# Tuning a minibinder for an Activator of Hsp90 ATPase-like protein

The target is an Activator of Hsp90 ATPase-like protein from Flavobacteriaceae: MKTLHFEIEIKAPVATVHTTMLDTEHFKDWISAFHPNSWFQGSWEKGATIQFLAKDDDGTLNGMSSRIRDHKPNELVRIEHQDYIKNGRVVTEDDSTESFSGALEEYHFEAIENGTRLKVRADTTKKYEDYFKETWPKALKRLKELCEREA

Starting binder: GEEELLRVMREALRAMRSGNEEAAREALREAVRVARRYVDENVQDEEIYEILDLLEDFPVGSFLARYAVKHYFKKILRKAGLGSRETLRALD

Modelled complex:
């Protein structure tokens, strides 16, 4: 598993960026760069389970069951992905070498003179590396647009 | 040719929408096979072969698989000289 790093500067206060990123309706918007019909269920509190869900055109529900390993408001969100969700069910069988089980996804928020520097650390398998290198910047650009509209 | 390649790519993406992983895996393998033949006959690009190797056993059960595979199919088409906007949109 490899770690990718992304960075974007957003002309909005850290609290605005943090709130917008995790807000139910705004999350659905900026995360759509990965899958157009995506959302989350659960809690962002440290130690909580959170499910990242996507629904395909035929109504099939897929996604990832994850755990919030750390959450420091306006500073850090650290997510550990644990199990795939397939056809609405958490699949706990997982010795696949291409699995995202245990992969970390982290958001680091830093106040800067004219806004926020958001840094993303995201683990990936080799098969998804190039796709994520293209997709993460698109998602972050959309998040920036949402934050700057709210600011 | 080009028409057959696009057809099998579209079929693979369609199969990934169904939730039937075995059918999706089979359709993807067929798309890879047709693409490999096309590249052997027309392009012989090492980067395309690397993408095809990556796709051959791509994990089709992930909720992002269809979008990742579409990304790679479009990359193949661009590198093969088939990257017109209308051709790439045929995969959408």
């Amino acid at each position: 598993m490899k770690t990718l790093h992304f960075e974007i500067e957003i002309k909005a206060p850290v609290a605005t960026v943090h709130t917008t990123m995790l807000d139910t309706e705004h999350f659905k918007d900026w995360i759509s760069a990965f899958h157009p019909n995506s959302w989350f269920q659960g809690s962002w509190e440290k130690g909580a389970t959170i499910q990242f869900l996507a629904k395909d055109d035929d109504g099939t529900l897929n996604g990832m069951s994850s755990r919030i390993r750390d959450h420091k408001p306006n500073e850090l969100v650290r997510i550990e992905h644990q199990d795939y969700i397939k056809n609405g069910r958490v699949v706990t069988e997982d010795d696949s070498t291409e699995s995202f089980s245990g992969a970390l996804e982290e958001y680091h928020f830093e106040a800067i003179e004219n806004g926020t520097r958001l840094k993303v650390r995201a683990d990936t398998t080799k098969k998804y590396e190039d796709y994520f290198k293209e997709t993460w910047p698109k998602a972050l650009k959309r998040l920036k647009e949402l934050c700057e509209r709210e600011a | 040719g080009e028409e057959e390649l696009l057809r099998v790519m579209r079929e693979a993406l369609r199969a990934m929408r169904s939730g039937n992983e075995e059918a999706a895996r089979e359709a993807l393998r067929e798309a890879v096979r047709v693409a490999r033949r096309y590249v052997d006959e027309n392009v012989q690009d090492e980067e395309i072969y690397e993408i095809l190797d990556l796709l051959e056993d791509f994990p089709v059960g992930s909720f992002l698989a269809r979008y990742a595979v579409k990304h790679y199919f479009k990359k193949i088409l661009r590198k093969a000289g088939l990257g017109s906007r209308e051709t790439l949109r045929a995969l959408d």

All structures, and all verdicts on whether binding rises, falls or holds, are computed rather than measured.

## S62→W + A68→W

Does S62→W + A68→W strengthen the binder's hold? No, predicted binding gets far weaker than with the starting reference. The binder's loop residue 62 loses its hydrogen bond to target Y128. In helix 4, W68 reaches target F34 and T135 but leaves Y128, and the binder shifts. The large rings may not fit the original arrangement, though neither is tested alone.

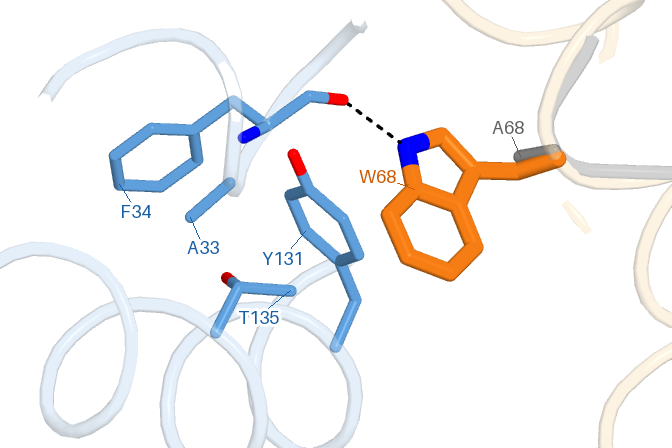
A68→W near target F34, Y131 and T135, with the old binder overlaid on the new pose, the old side chain gray, the new one orange and target residues blue. Here and below, any dashes link polar atoms that lie close in one sampled model; the text counts only contacts that most of the models share.

## R66→D

Is R66→D deleterious to binding? No, it is predicted to be neutral, and the reference stands. In helix 4, a salt bridge to target D56 gives way to neighboring negative charges. Either that bridge matters little, or new backbone hydrogen bonds to target K86 and Y128 compensate.

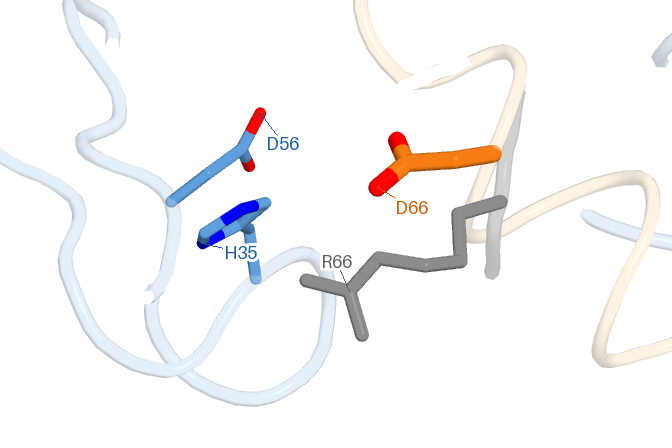
R66→D beside target H35 and D56.

## F58→L + K75→F

Which verdict describes the predicted effect of F58→L + K75→F? Decline, and a steep one. In the reference, the binder's loop residue F58 rests against target K127 and Y128, while K75 in helix 4 pairs with target D130. The mutant cannot be placed reliably, so whether the lost ring or the lost charge matters more is unknown.

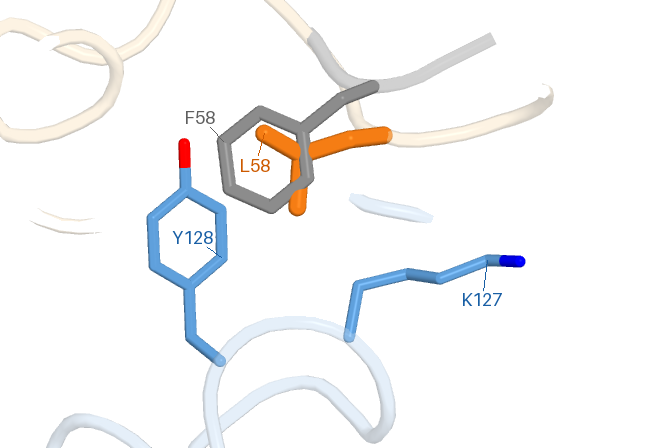
F58→L with target K127 and Y128.

## S18→Q + H71→R

Would you expect S18→Q + H71→R to help the binder engage? No, it should hinder engagement badly, according to the prediction. Position 18 in helix 1 only grazes target D58, before and after. In helix 4, arginine trades histidine's hydrogen bonds to target D130 and E134 for a salt bridge to E134, and the binder's S62 loses its bond to target Y128. Opposite charges alone evidently guarantee nothing.

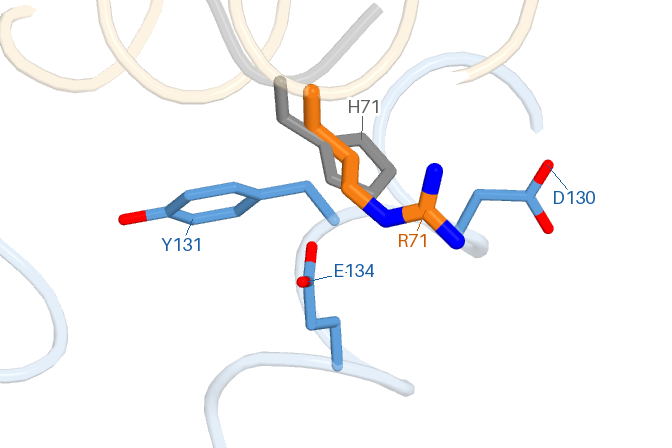
H71→R near target D130, Y131 and E134.

## L54→S + F58→R

Before L54→S + F58→R goes on the order sheet, does it hurt binding? Yes, predicted binding suffers. Serine in helix 3 gives up leucine's contact with target K127. The binder's R58 finds target D130 and the K127 backbone, but the phenylalanine's packing is gone and the pose moves. Polar contacts seem a poor substitute for nonpolar cover here.

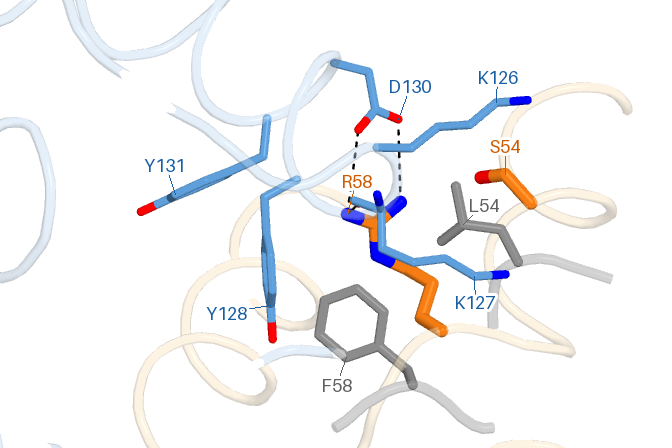
L54→S + F58→R around target K127, Y128 and D130.

## L64→Y

How would you rate L64→Y? Neutral, most likely, in the model, so leucine stays. This helix 4 position keeps target F34 and F132 while exchanging Y128 for H35. The aromatic patch apparently accepts a ring without rewarding it.

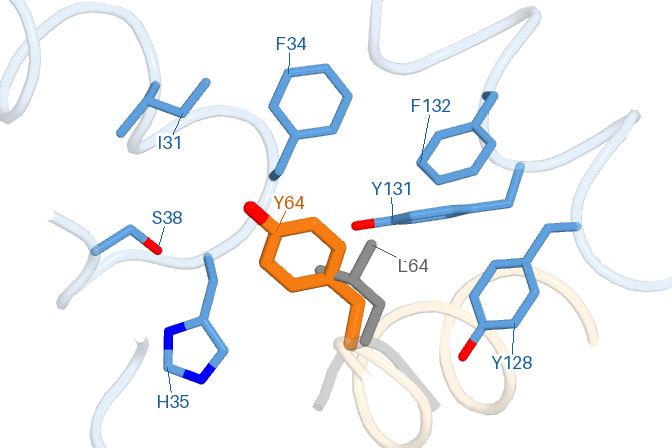
L64→Y among target F34, H35, Y128 and F132.

## S18→L + Y67→F

Does S18→L + Y67→F tighten the binder's grip? No, predicted binding stays roughly where it was, and neither substitution is kept. The binder's L18 makes no lasting contact, while F67 in helix 4 lies against target H35, P36 and Y131 as tyrosine did. The hydroxyl looks dispensable.

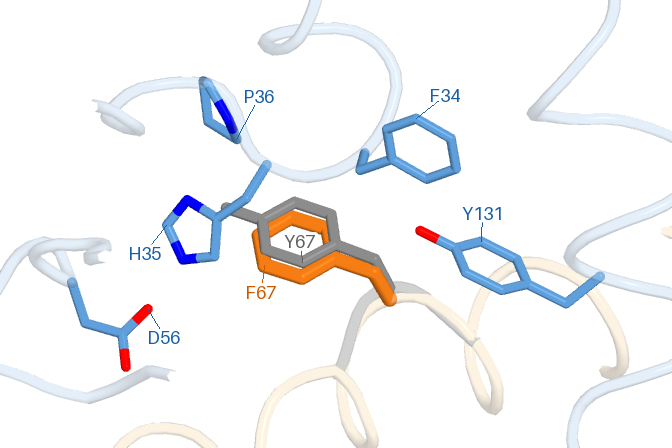
Y67→F against target H35, P36 and Y131.

## S62→Q

Is S62→Q deleterious? No, it is predicted to be advantageous, and this mutant becomes the reference. Glutamine preserves serine's packing on target Y84 and its hydrogen bond to Y128, and adds bonds to Y84 and the E98 backbone. Its longer, flexible side chain ends in an amide that both donates and accepts hydrogen bonds, which probably lets it reach partners that serine misses.

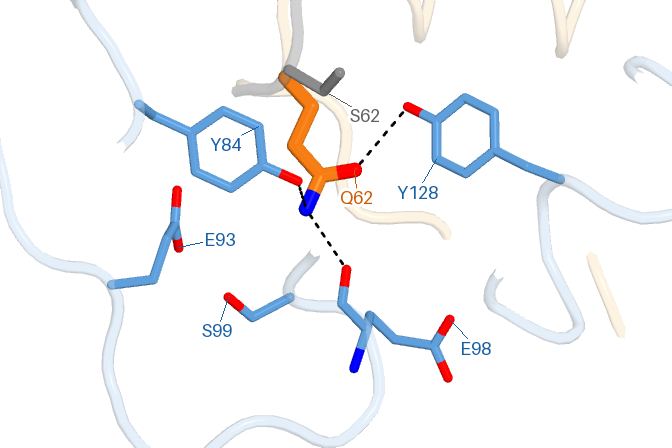
S62→Q among target Y84, E98 and Y128.

## Y67→W

What is the predicted consequence of Y67→W? None, so tyrosine remains. Tryptophan meets the same target residues, H35, P36 and Y131. With phenylalanine also tolerated, this site seems content with aromatic rings of different sizes.

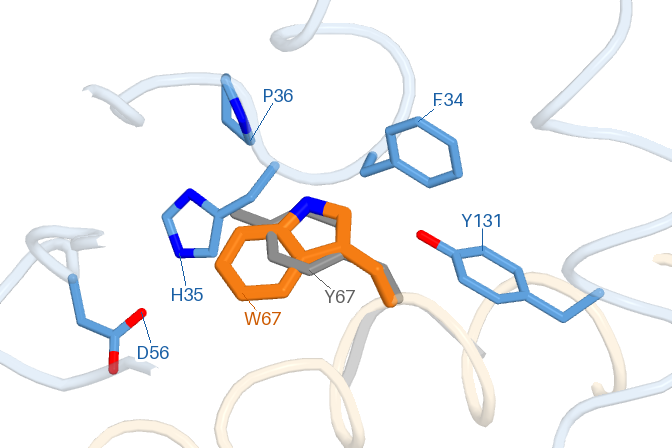
Y67→W against target H35, P36 and Y131.

## E21→L + R66→H

Should E21→L + R66→H help the binder engage? No, the model expects it to hinder engagement. The binder loses the salt bridges from E21 in helix 2 to target K86 and from R66 to target D56, and neither replacement holds a contact. Since R66→D was tolerated, suspicion leans toward losing the K86 pairing, although this mutant cannot prove it.

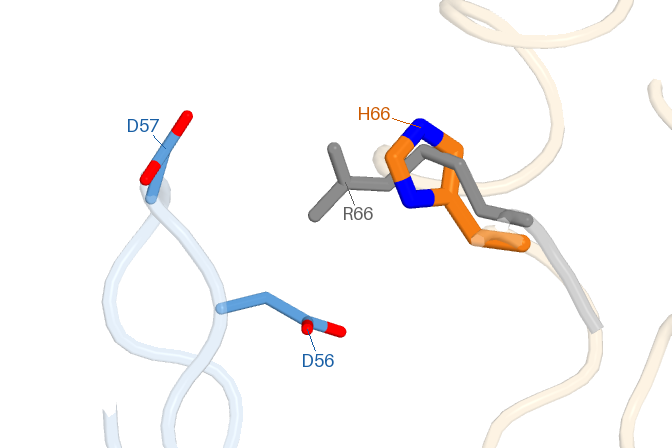
R66→H near target D56 and D57.

## L54→Y + F58→V

Would ordering L54→Y + F58→V cost any binding? Yes, predicted binding suffers heavily. The binder's Y54 gains contact with target K126 and a hydrogen bond to the K127 backbone, but the small V58 leaves target Y128 and only brushes K127. Every mutant replacing F58 has fared worse, suggesting that its ring matters, though each carried another substitution.

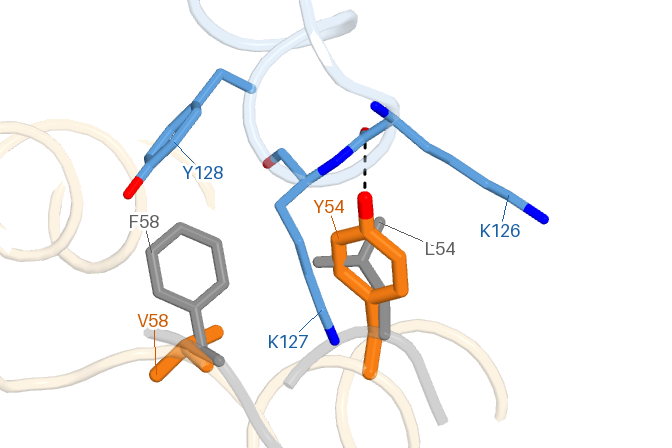
L54→Y + F58→V beside target K126, K127 and Y128.

## G61→D + H71→F

What rating would you give G61→D + H71→F? Beneficial, most likely, in the prediction, and both substitutions join Q62 in the new reference. In the binder's loop, glycine scarcely reached target K86, whereas aspartate forms a salt bridge with it, taking over from the binder's E21. F71 gives up a hydrogen bond to target D130 but packs along D130, Y131 and E134. Charge pairing, a better-seated ring, or both could explain the gain.

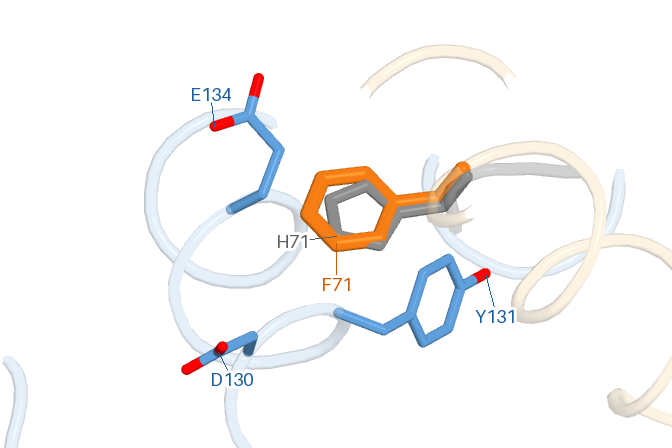
H71→F against target D130, Y131 and E134.

## L64→F + A65→S

Does L64→F + A65→S strengthen binding? No, predicted binding gets weaker. The binder's F64 stays in the aromatic patch, exchanging target H35 for Y131. Next to it in helix 4, S65 hydrogen-bonds to target Y128, replacing the bond from alanine's backbone. Position 64 tolerated tyrosine earlier, so serine may be the problem, but the effects are not separated.

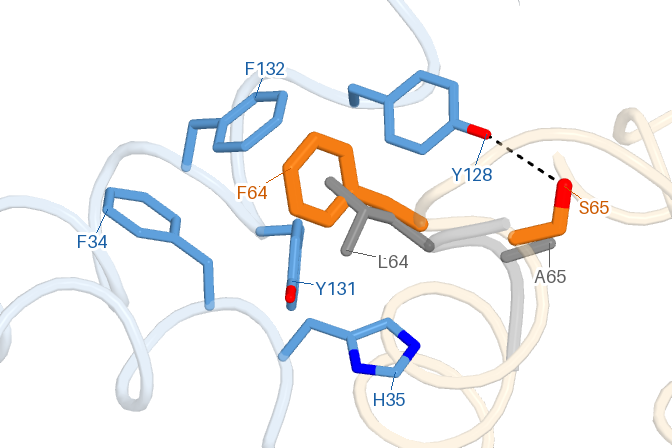
L64→F + A65→S among target F34, Y128, Y131 and F132.

## A65→N

Is A65→N deleterious? Yes, severely so in the prediction. The binder's backbone hydrogen bond to target Y128 disappears, and neighboring L64 loses target H35 and Y128. Together with the serine mutant, this suggests that a side chain larger or more polar than alanine disturbs the close approach to Y128.

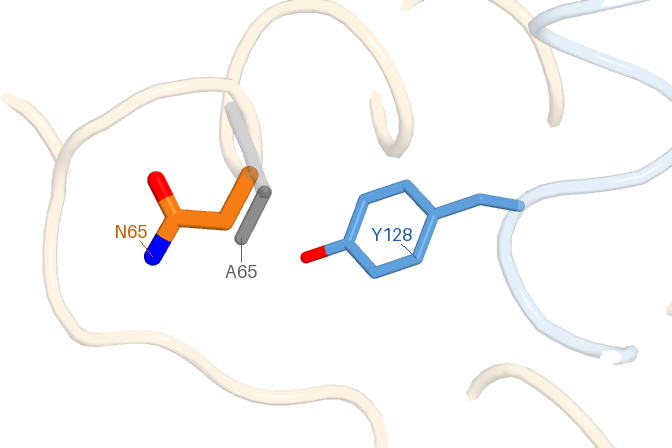
A65→N beside target Y128.

## P59→M + D61→M

What verdict sums up the predicted effect of P59→M + D61→M? Decline, by a wide margin. In the binder's loop, M59 keeps target E98 but loses K127, and uncharged M61 cannot form the salt bridge to target K86. Removing proline may also loosen the loop, and either substitution could be responsible.

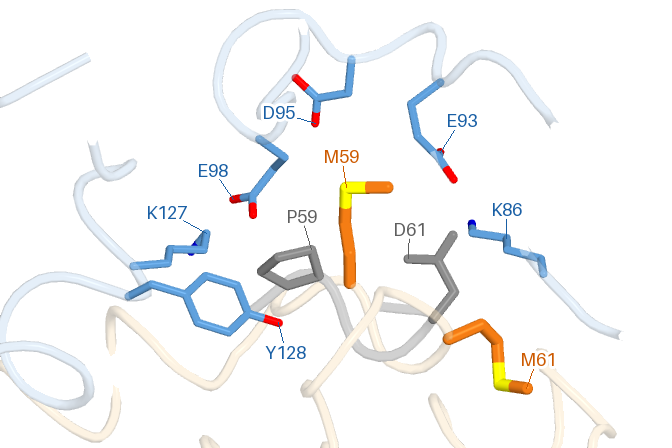
P59→M + D61→M near target K86, E98 and K127.

## R66→K

Would you expect R66→K to help engagement? No, predicted engagement seems unaffected, and arginine stays. The binder's R66 bridges target D56 and D57 in this reference, while lysine holds neither. As with aspartate here, losing these salt bridges appears to cost little.

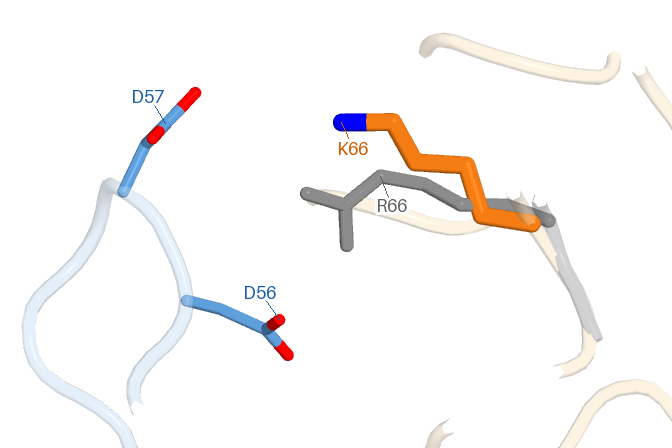
R66→K near target D56 and D57.

## What this target wants

The best design carries G61→D + S62→Q + H71→F. It is predicted to bind far better than the start, with a confidently modelled interface.

Final binder: GEEELLRVMREALRAMRSGNEEAAREALREAVRVARRYVDENVQDEEIYEILDLLEDFPVDQFLARYAVKFYFKKILRKAGLGSRETLRALD

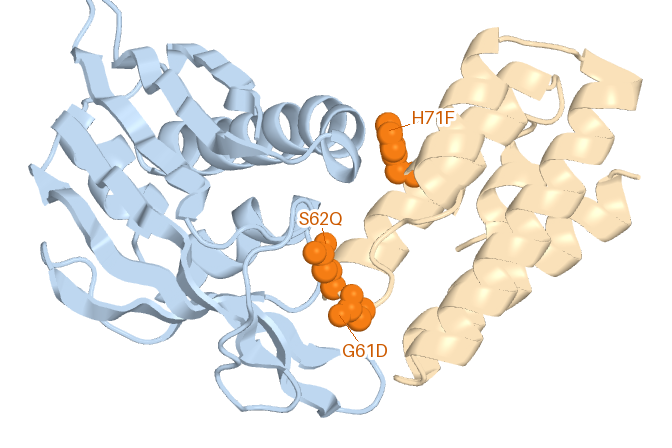
The final complex, with the target pale blue, the binder pale orange and the side chains that differ from the start as orange spheres.

The predictions favor a binder whose loop and helix 4 close around target Y128 and its neighbors. In the loop, the clearest preference is glutamine at 62, bonding to target Y84, Y128 and the E98 backbone. Paired substitutions also support F58 against target K127 and Y128, P59 beside it, and an acid at 61 facing target K86.

In helix 4, they favor alanine at 65, leucine or tyrosine at 64 against target F34 and F132, and an aromatic ring at 67 against target H35, P36 and Y131. Phenylalanine at 71 suits the surface around target Y131, though it was tested only alongside D61. Charge at binder position 66 appears to matter little.

The predictions argue against larger polar side chains at binder position 65 and, less certainly, against tryptophans at 62 and 68, arginine at 71, replacing F58, or leaving target K86 without an acidic partner.